The target is RpoE, an RNA polymerase sigma factor from Myxococcota, and the sequence used here may cover just one domain of it. Sigma factors direct bacterial RNA polymerase to promoters.

Target sequence: MKQAARELLLPRSLTDADLVAAIGTGDLSGLGVLFDRHGSDVRRLLLRLGAGQVDVDDLVQQTFLDLLRSAHRFRQGAPVRPWLFGLAAMVRRRHRRALRRMIDHLRVWALEQDDSHAPPPSEAVERSAFARRAQRALEGLSAKKREAFVLVVLEGLSGEEAAAALDIPVMTVWTRLHYARAELRDALASENA

The starting binder, a 63-residue minibinder with two helices joined by a loop: LEEQLKEVERLSDVADEAEDKYVYSDPGASDEEYARLKKELDEADDAYDEADRKYVELLRAAQ

Predicted starting complex, target first:
Amino acid sequence: MKQAARELLLPRSLTDADLVAAIGTGDLSGLGVLFDRHGSDVRRLLLRLGAGQVDVDDLVQQTFLDLLRSAHRFRQGAPVRPWLFGLAAMVRRRHRRALRRMIDHLRVWALEQDDSHAPPPSEAVERSAFARRAQRALEGLSAKKREAFVLVVLEGLSGEEAAAALDIPVMTVWTRLHYARAELRDALASENA
Amino acid sequence: LEEQLKEVERLSDVADEAEDKYVYSDPGASDEEYARLKKELDEADDAYDEADRKYVELLRAAQ
């Protein structure tokens, strides 16, 4: 009884760092625990980075697959949550590139058809003037500026935590955040005038 | 416009490759090799972002 109960609880009793380290050496028993602890936070992050509702659950799964594949490089003593958020940001960037490629191919195809009523591939469906302004402002931010804004402003990471998540200097985080705030302010202010 | 789209697609492939090398680097890779892969990834991301920005501006001007 006690030994069986201890074995069932061992992954749940471990820190995130211990679980990642074990995965890095081939012991995958804690992956479900990491998913239970962090899956909803990863999902929220991906949505805030611009992932669509249709895609976001696949991107969460891809993030944890990347965790499996990269756990061997996890540095002991580093915080797991910022590191995991960095993996999610890379998954989102790759997915964004793939979506843009697909949309651009559909746009070229539509132009060659002439008699097609295919929707514009590079536009999000616009429903109101505010939604259009918000969409345009978000699309105006580079992926890197959006990442800094989301990690620091929306997810509440410190500059150092965001720097660790993105594997960049902290001064780069502050520079990106500075321009992200300025660009959003300008885009929303000009649309309101 | 067609020429810029081909450049965006080429740089997308370069960024995907650099990302794969960085994320899935050999467990035996040195700290120096890991830093080099990160630098290559950052450069590939920057090039893609610039090319994509130019393409979006060209689309906006054409519409």

The site is mostly helical and rich in arginine. It takes in the target's D66 to R73, a long stretch from L87 to V108, and residues around K144 and D167. Nothing here was measured in an experiment: the structures and the binding effects are all computational predictions.

The first design carried Y22I, in the binder's first helix, and was predicted to bind much more weakly than the start. The tyrosine had rested against the target's M90 and hydrogen-bonded to D167. Isoleucine is shorter and has no hydroxyl, which may explain why the variant could not be placed reliably on the target.

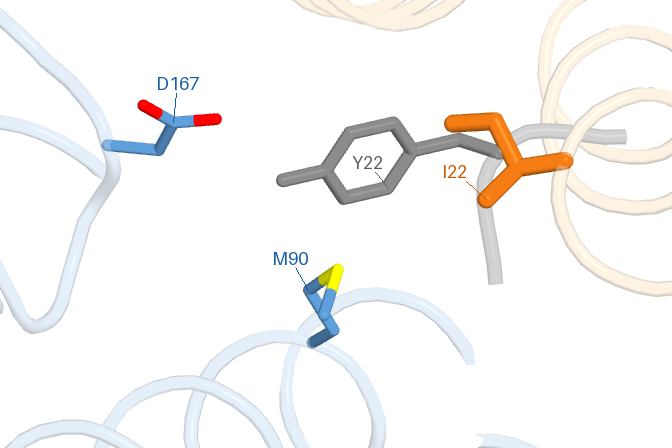
Y22I laid onto the earlier pose near the target's M90 and D167, with the old side chain gray, the new one orange and target residues blue. Dashes in these pictures mark polar contacts in a single prediction; the discussion ignores those that don't recur across predictions.

K38Y, in the second helix, was computed to be unfavorable. The lysine had lain against the target's D167 and donated hydrogen bonds to the backbone of L166 and D167. With tyrosine, no dependable binding arrangement emerged. A rigid ring probably cannot stand in for a flexible chain tipped with an amine.

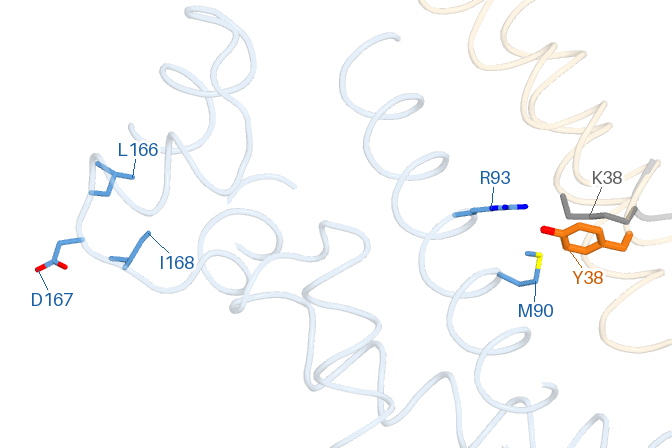
K38Y with the target's M90, R93, L166, D167 and I168.

With Y24P, in the binder's loop, predicted affinity rose. The tyrosine had hydrogen-bonded to the target's D66 and leaned on D66 and R69, whereas proline made no consistent contact. Elsewhere, binder S12 gained a hydrogen bond to target R101, and the backbone of binder V23 gained one to S70, although binder D52 came close to the like-charged D104. Proline may help by shaping the loop. This became the best design so far.

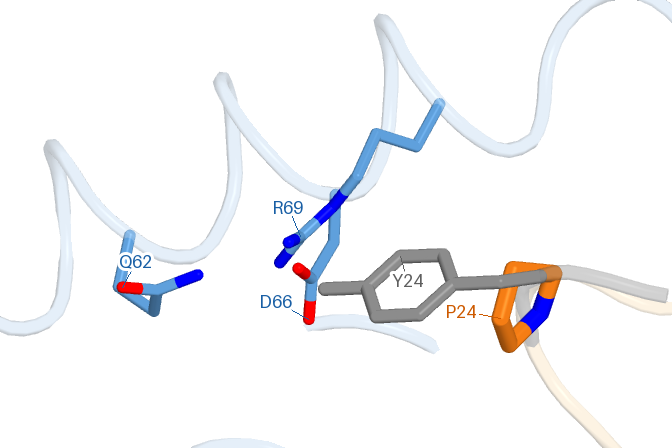
Y24P with the target's Q62, D66 and R69.

Adding E9N, in the first helix, left predicted binding about the same. The glutamate had touched and hydrogen-bonded to the target's H105, while asparagine only grazed R101. Binder D16 and D52 lost some packing, but D52 also moved away from target D104, so the changes may have offset each other. The mutation was not kept.

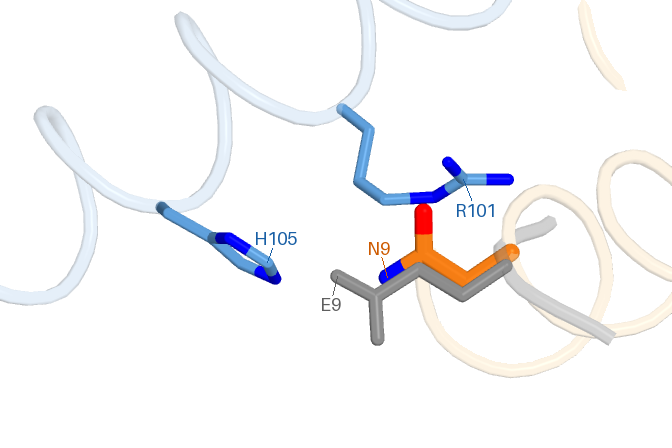
E9N with the target's R101 and H105.

The predicted effect of K38V was strongly negative. In the best design so far, the lysine hydrogen-bonded to the target's L166 backbone and sat against D167. Valine's short, nonpolar side chain cannot make that bond, and the model found no convincing fit for the variant.

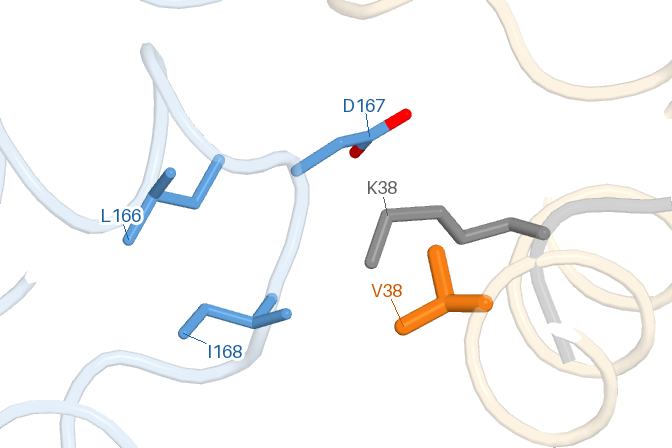
K38V with the target's L166, D167 and I168.

The next design combined E9D and D16L, both in the first helix, and was predicted to bind more weakly. D9 lost the glutamate's hold on the target's H105 and only brushed R101. L16 still lay against R94 but could not keep the aspartate's salt bridge to R97. Binder D20 also lost its salt bridge to R94, and V23 and K38 lost hydrogen bonds. Removing an acid among arginines is a plausible cost, but neither mutation was tested alone.

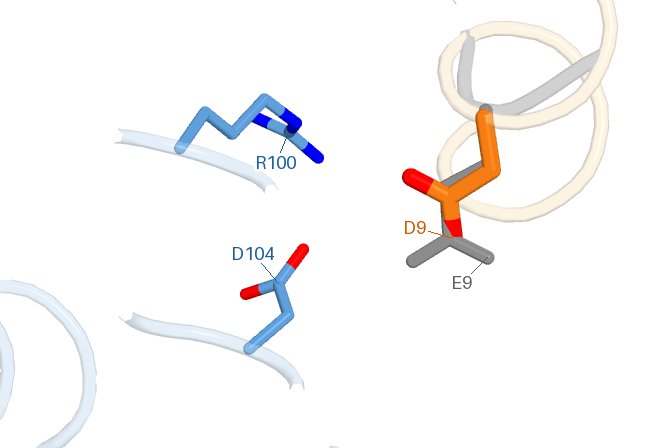
E9D, with the old binder laid onto the new pose, and the target's R100 and D104.

Predicted affinity fell with K38H. Histidine stayed against the target's D167 but lost the hydrogen bond to the L166 backbone, perhaps for lack of reach. Binder D42 gained a salt bridge to target R176, while binder D31 lost one to R75, and contacts at V23 and D52 also slipped.

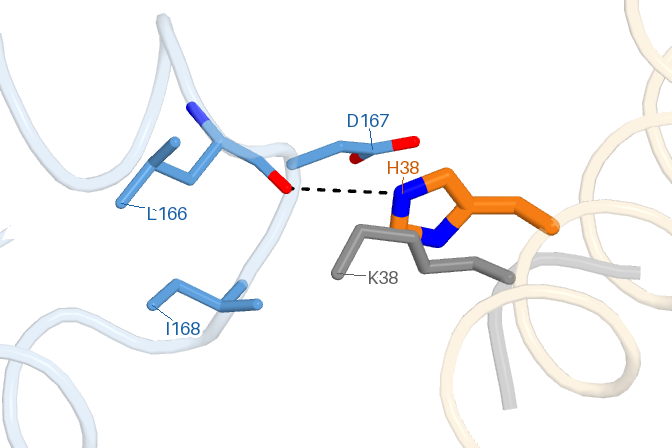
K38H with the target's L166, D167 and I168.

D49T, in the second helix, was computed to be highly unfavorable. The aspartate had formed a salt bridge with the target's R96, and the threonine variant had no trustworthy bound structure. Threonine is uncharged and less suited to a helix, and either property could have contributed.

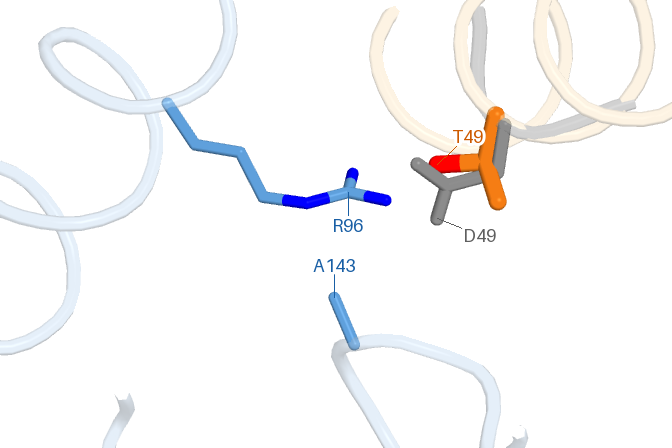
D49T laid onto the earlier pose, with the target's R96 and A143.

The design with E19L, in the first helix, was predicted to bind far more weakly. The glutamate had nestled against the target's M90 and R94 and formed a salt bridge with R97. Leucine offers similar bulk but nothing polar for the arginine, and how the variant would sit was left uncertain.

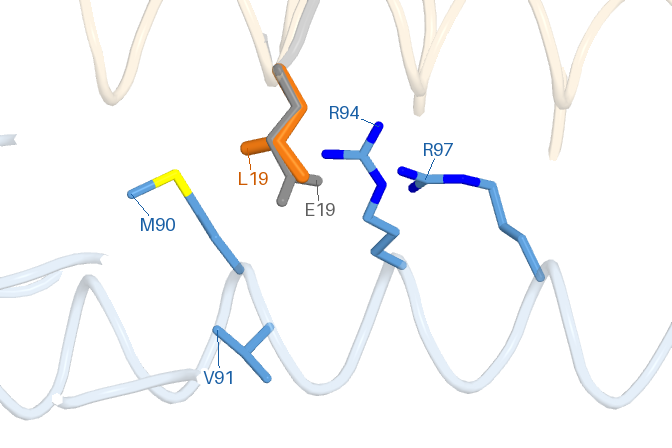
E19L laid onto the earlier pose, with the target's M90, V91, R94 and R97.

With E19Q, predicted affinity rose sharply. Glutamine kept the packing on the target's M90, replaced the salt bridge to R97 with a hydrogen bond, and added a hydrogen bond to the M90 backbone. Its amide can both donate and accept, so this position seems to reward hydrogen bonding more than charge. Binder D52 moved away from target D104, and binder D49 lost its salt bridge to R96, so that bridge alone may not explain the threonine result. E19Q joined Y24P in the best design so far.

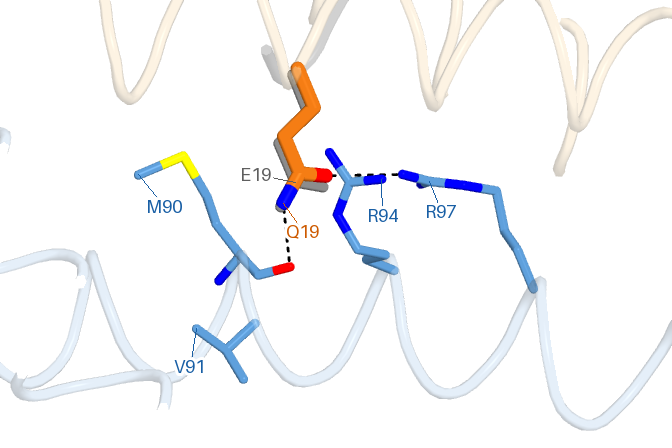
E19Q with the target's M90, V91, R94 and R97.

D31W, early in the second helix, made little difference to predicted binding. A salt bridge to the target's R73 gave way to tryptophan packing against R73 and R75, and the backbone of binder A29 gained a hydrogen bond to R73. Aromatic rings pair well with arginine, so this looks like an even trade. It was not carried forward.

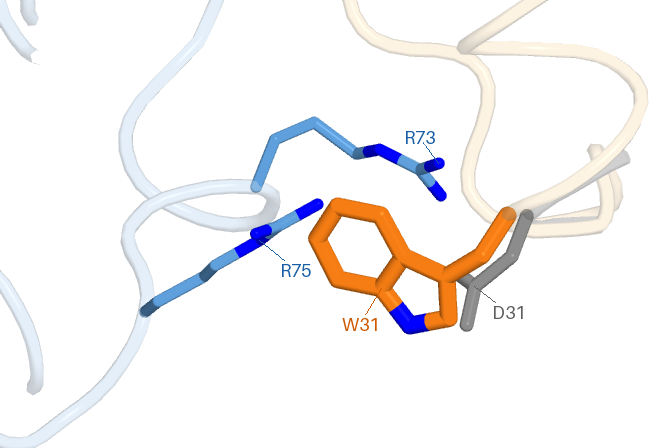
D31W with the target's R73 and R75.

For A15L, in the first helix, the predicted effect was large and negative. Leucine touched the target's R97 as alanine had, but binder D45 lost its salt bridge to that arginine. The larger side chain may have crowded R97 out of position.

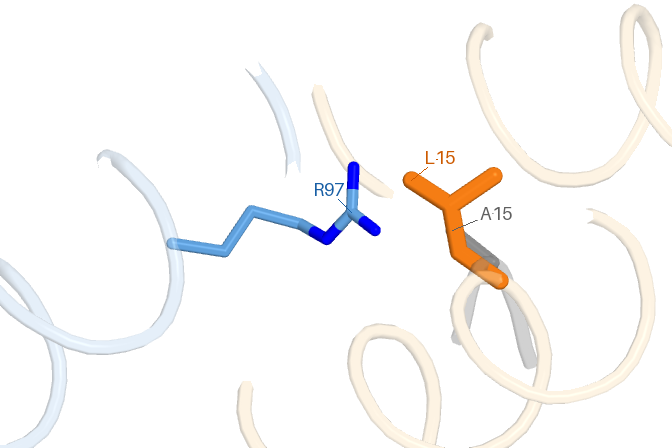
A15L with the target's R97.

E9D together with the loop mutation A29V was predicted to bind more tightly. The glutamate had hydrogen-bonded to the target's H105 and, through a backbone contact, to R101. Aspartate kept the H105 bond and settled against R101 in a salt bridge. Where A29 had hardly reached target R73, V29 made a backbone hydrogen bond to it. Binder L5 gained contact with H105, though D52 again approached D104. The credit cannot be divided, especially as E9D had fared differently with another partner before E19Q was present. Both mutations were kept.

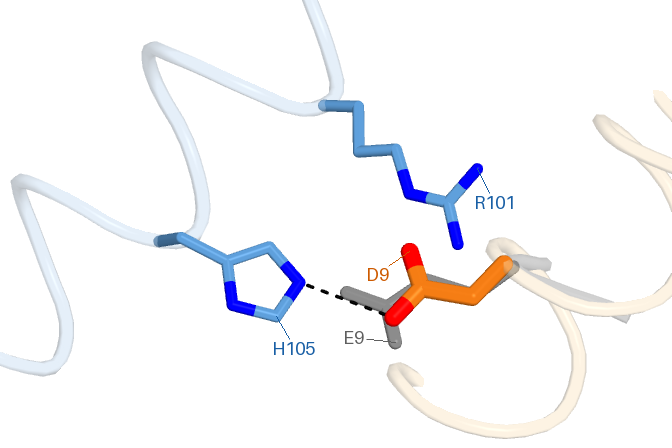
E9D with the target's R101 and H105.

Y34K and D52E, both in the second helix, were together computed to be very unfavorable. Y34 had rested on the target's R73, while lysine, which an arginine would tend to repel, found no lasting partner. E52 kept the aspartate's salt bridge to R100 but lost the one to R96 and remained near D104. Binder V23 and P24 also lost packing, and K38 came close to the like-charged target R93. Either mutation, or both, could be responsible.

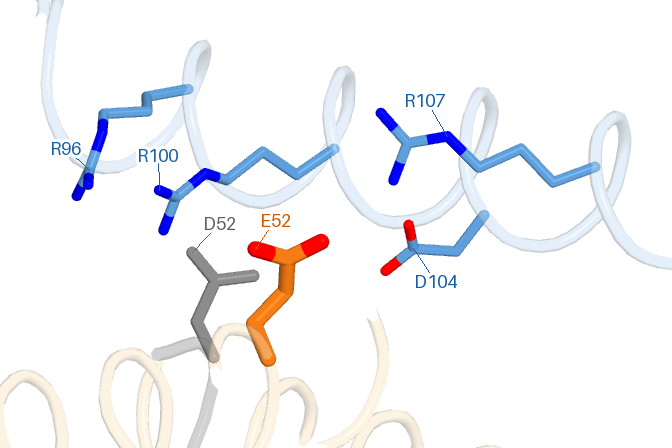
D52E with the target's R96, R100, D104 and R107.

Predicted affinity dropped steeply with K38F. Phenylalanine packed against the target's M90 and L166 but gave up the lysine's hydrogen bonds to the L166 and D167 backbone. Binder L5, V23 and D45 lost packing too. As with the other replacements here, the missing amine is a likely cause.

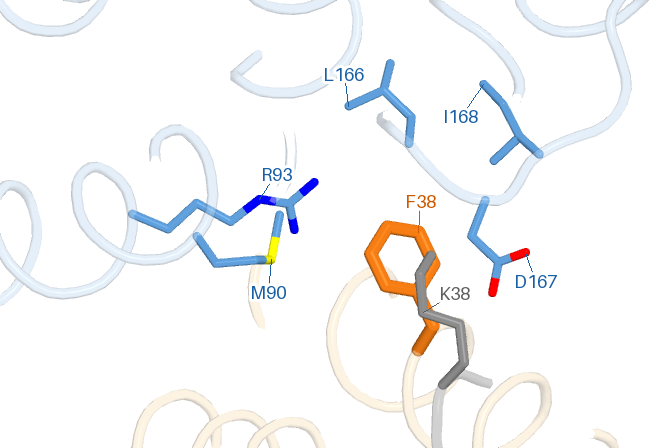
K38F with the target's M90, R93, L166, D167 and I168.

The best design overall carried E9D, E19Q, Y24P and A29V. It was predicted to bind much more tightly than the start, with a confidently modelled interface.

Final sequence: LEEQLKEVDRLSDVADEAQDKYVPSDPGVSDEEYARLKKELDEADDAYDEADRKYVELLRAAQ

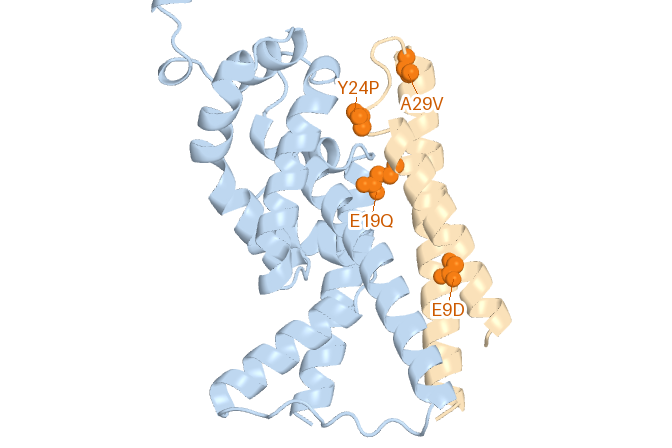
The final complex, with the target pale blue, the binder pale orange and the side chains that differ from the start as orange spheres.

Against this target, the predictions favor an acidic binder face with a few precisely placed hydrogen bonds. Binder D9, D13, D16, D20, D45 and D52 meet the arginines from R93 to R101, while D31 pairs with R73 and D46 with K144. Around the target's M90 and D167, the preferred binder residues are glutamine at 19, which bonds to both backbone and arginine, tyrosine at 22, and lysine at 38, whose amine reaches the target's backbone. Position 15 does better small, and 49 as aspartate. The loop favors proline at 24, with V23 on the target's L87 and M90, and valine at 29 helped or was tolerated alongside D9. Position 31 accepts an acid or tryptophan.

The predictions argue against replacing K38 with a ring or a short nonpolar side chain, putting purely hydrophobic residues at 19 or 22, removing the acid at 49, or adding bulk at 15 beside the target's R97. Binder D16, Y34 and D52 are also safer left in place, though each was changed only as part of a pair.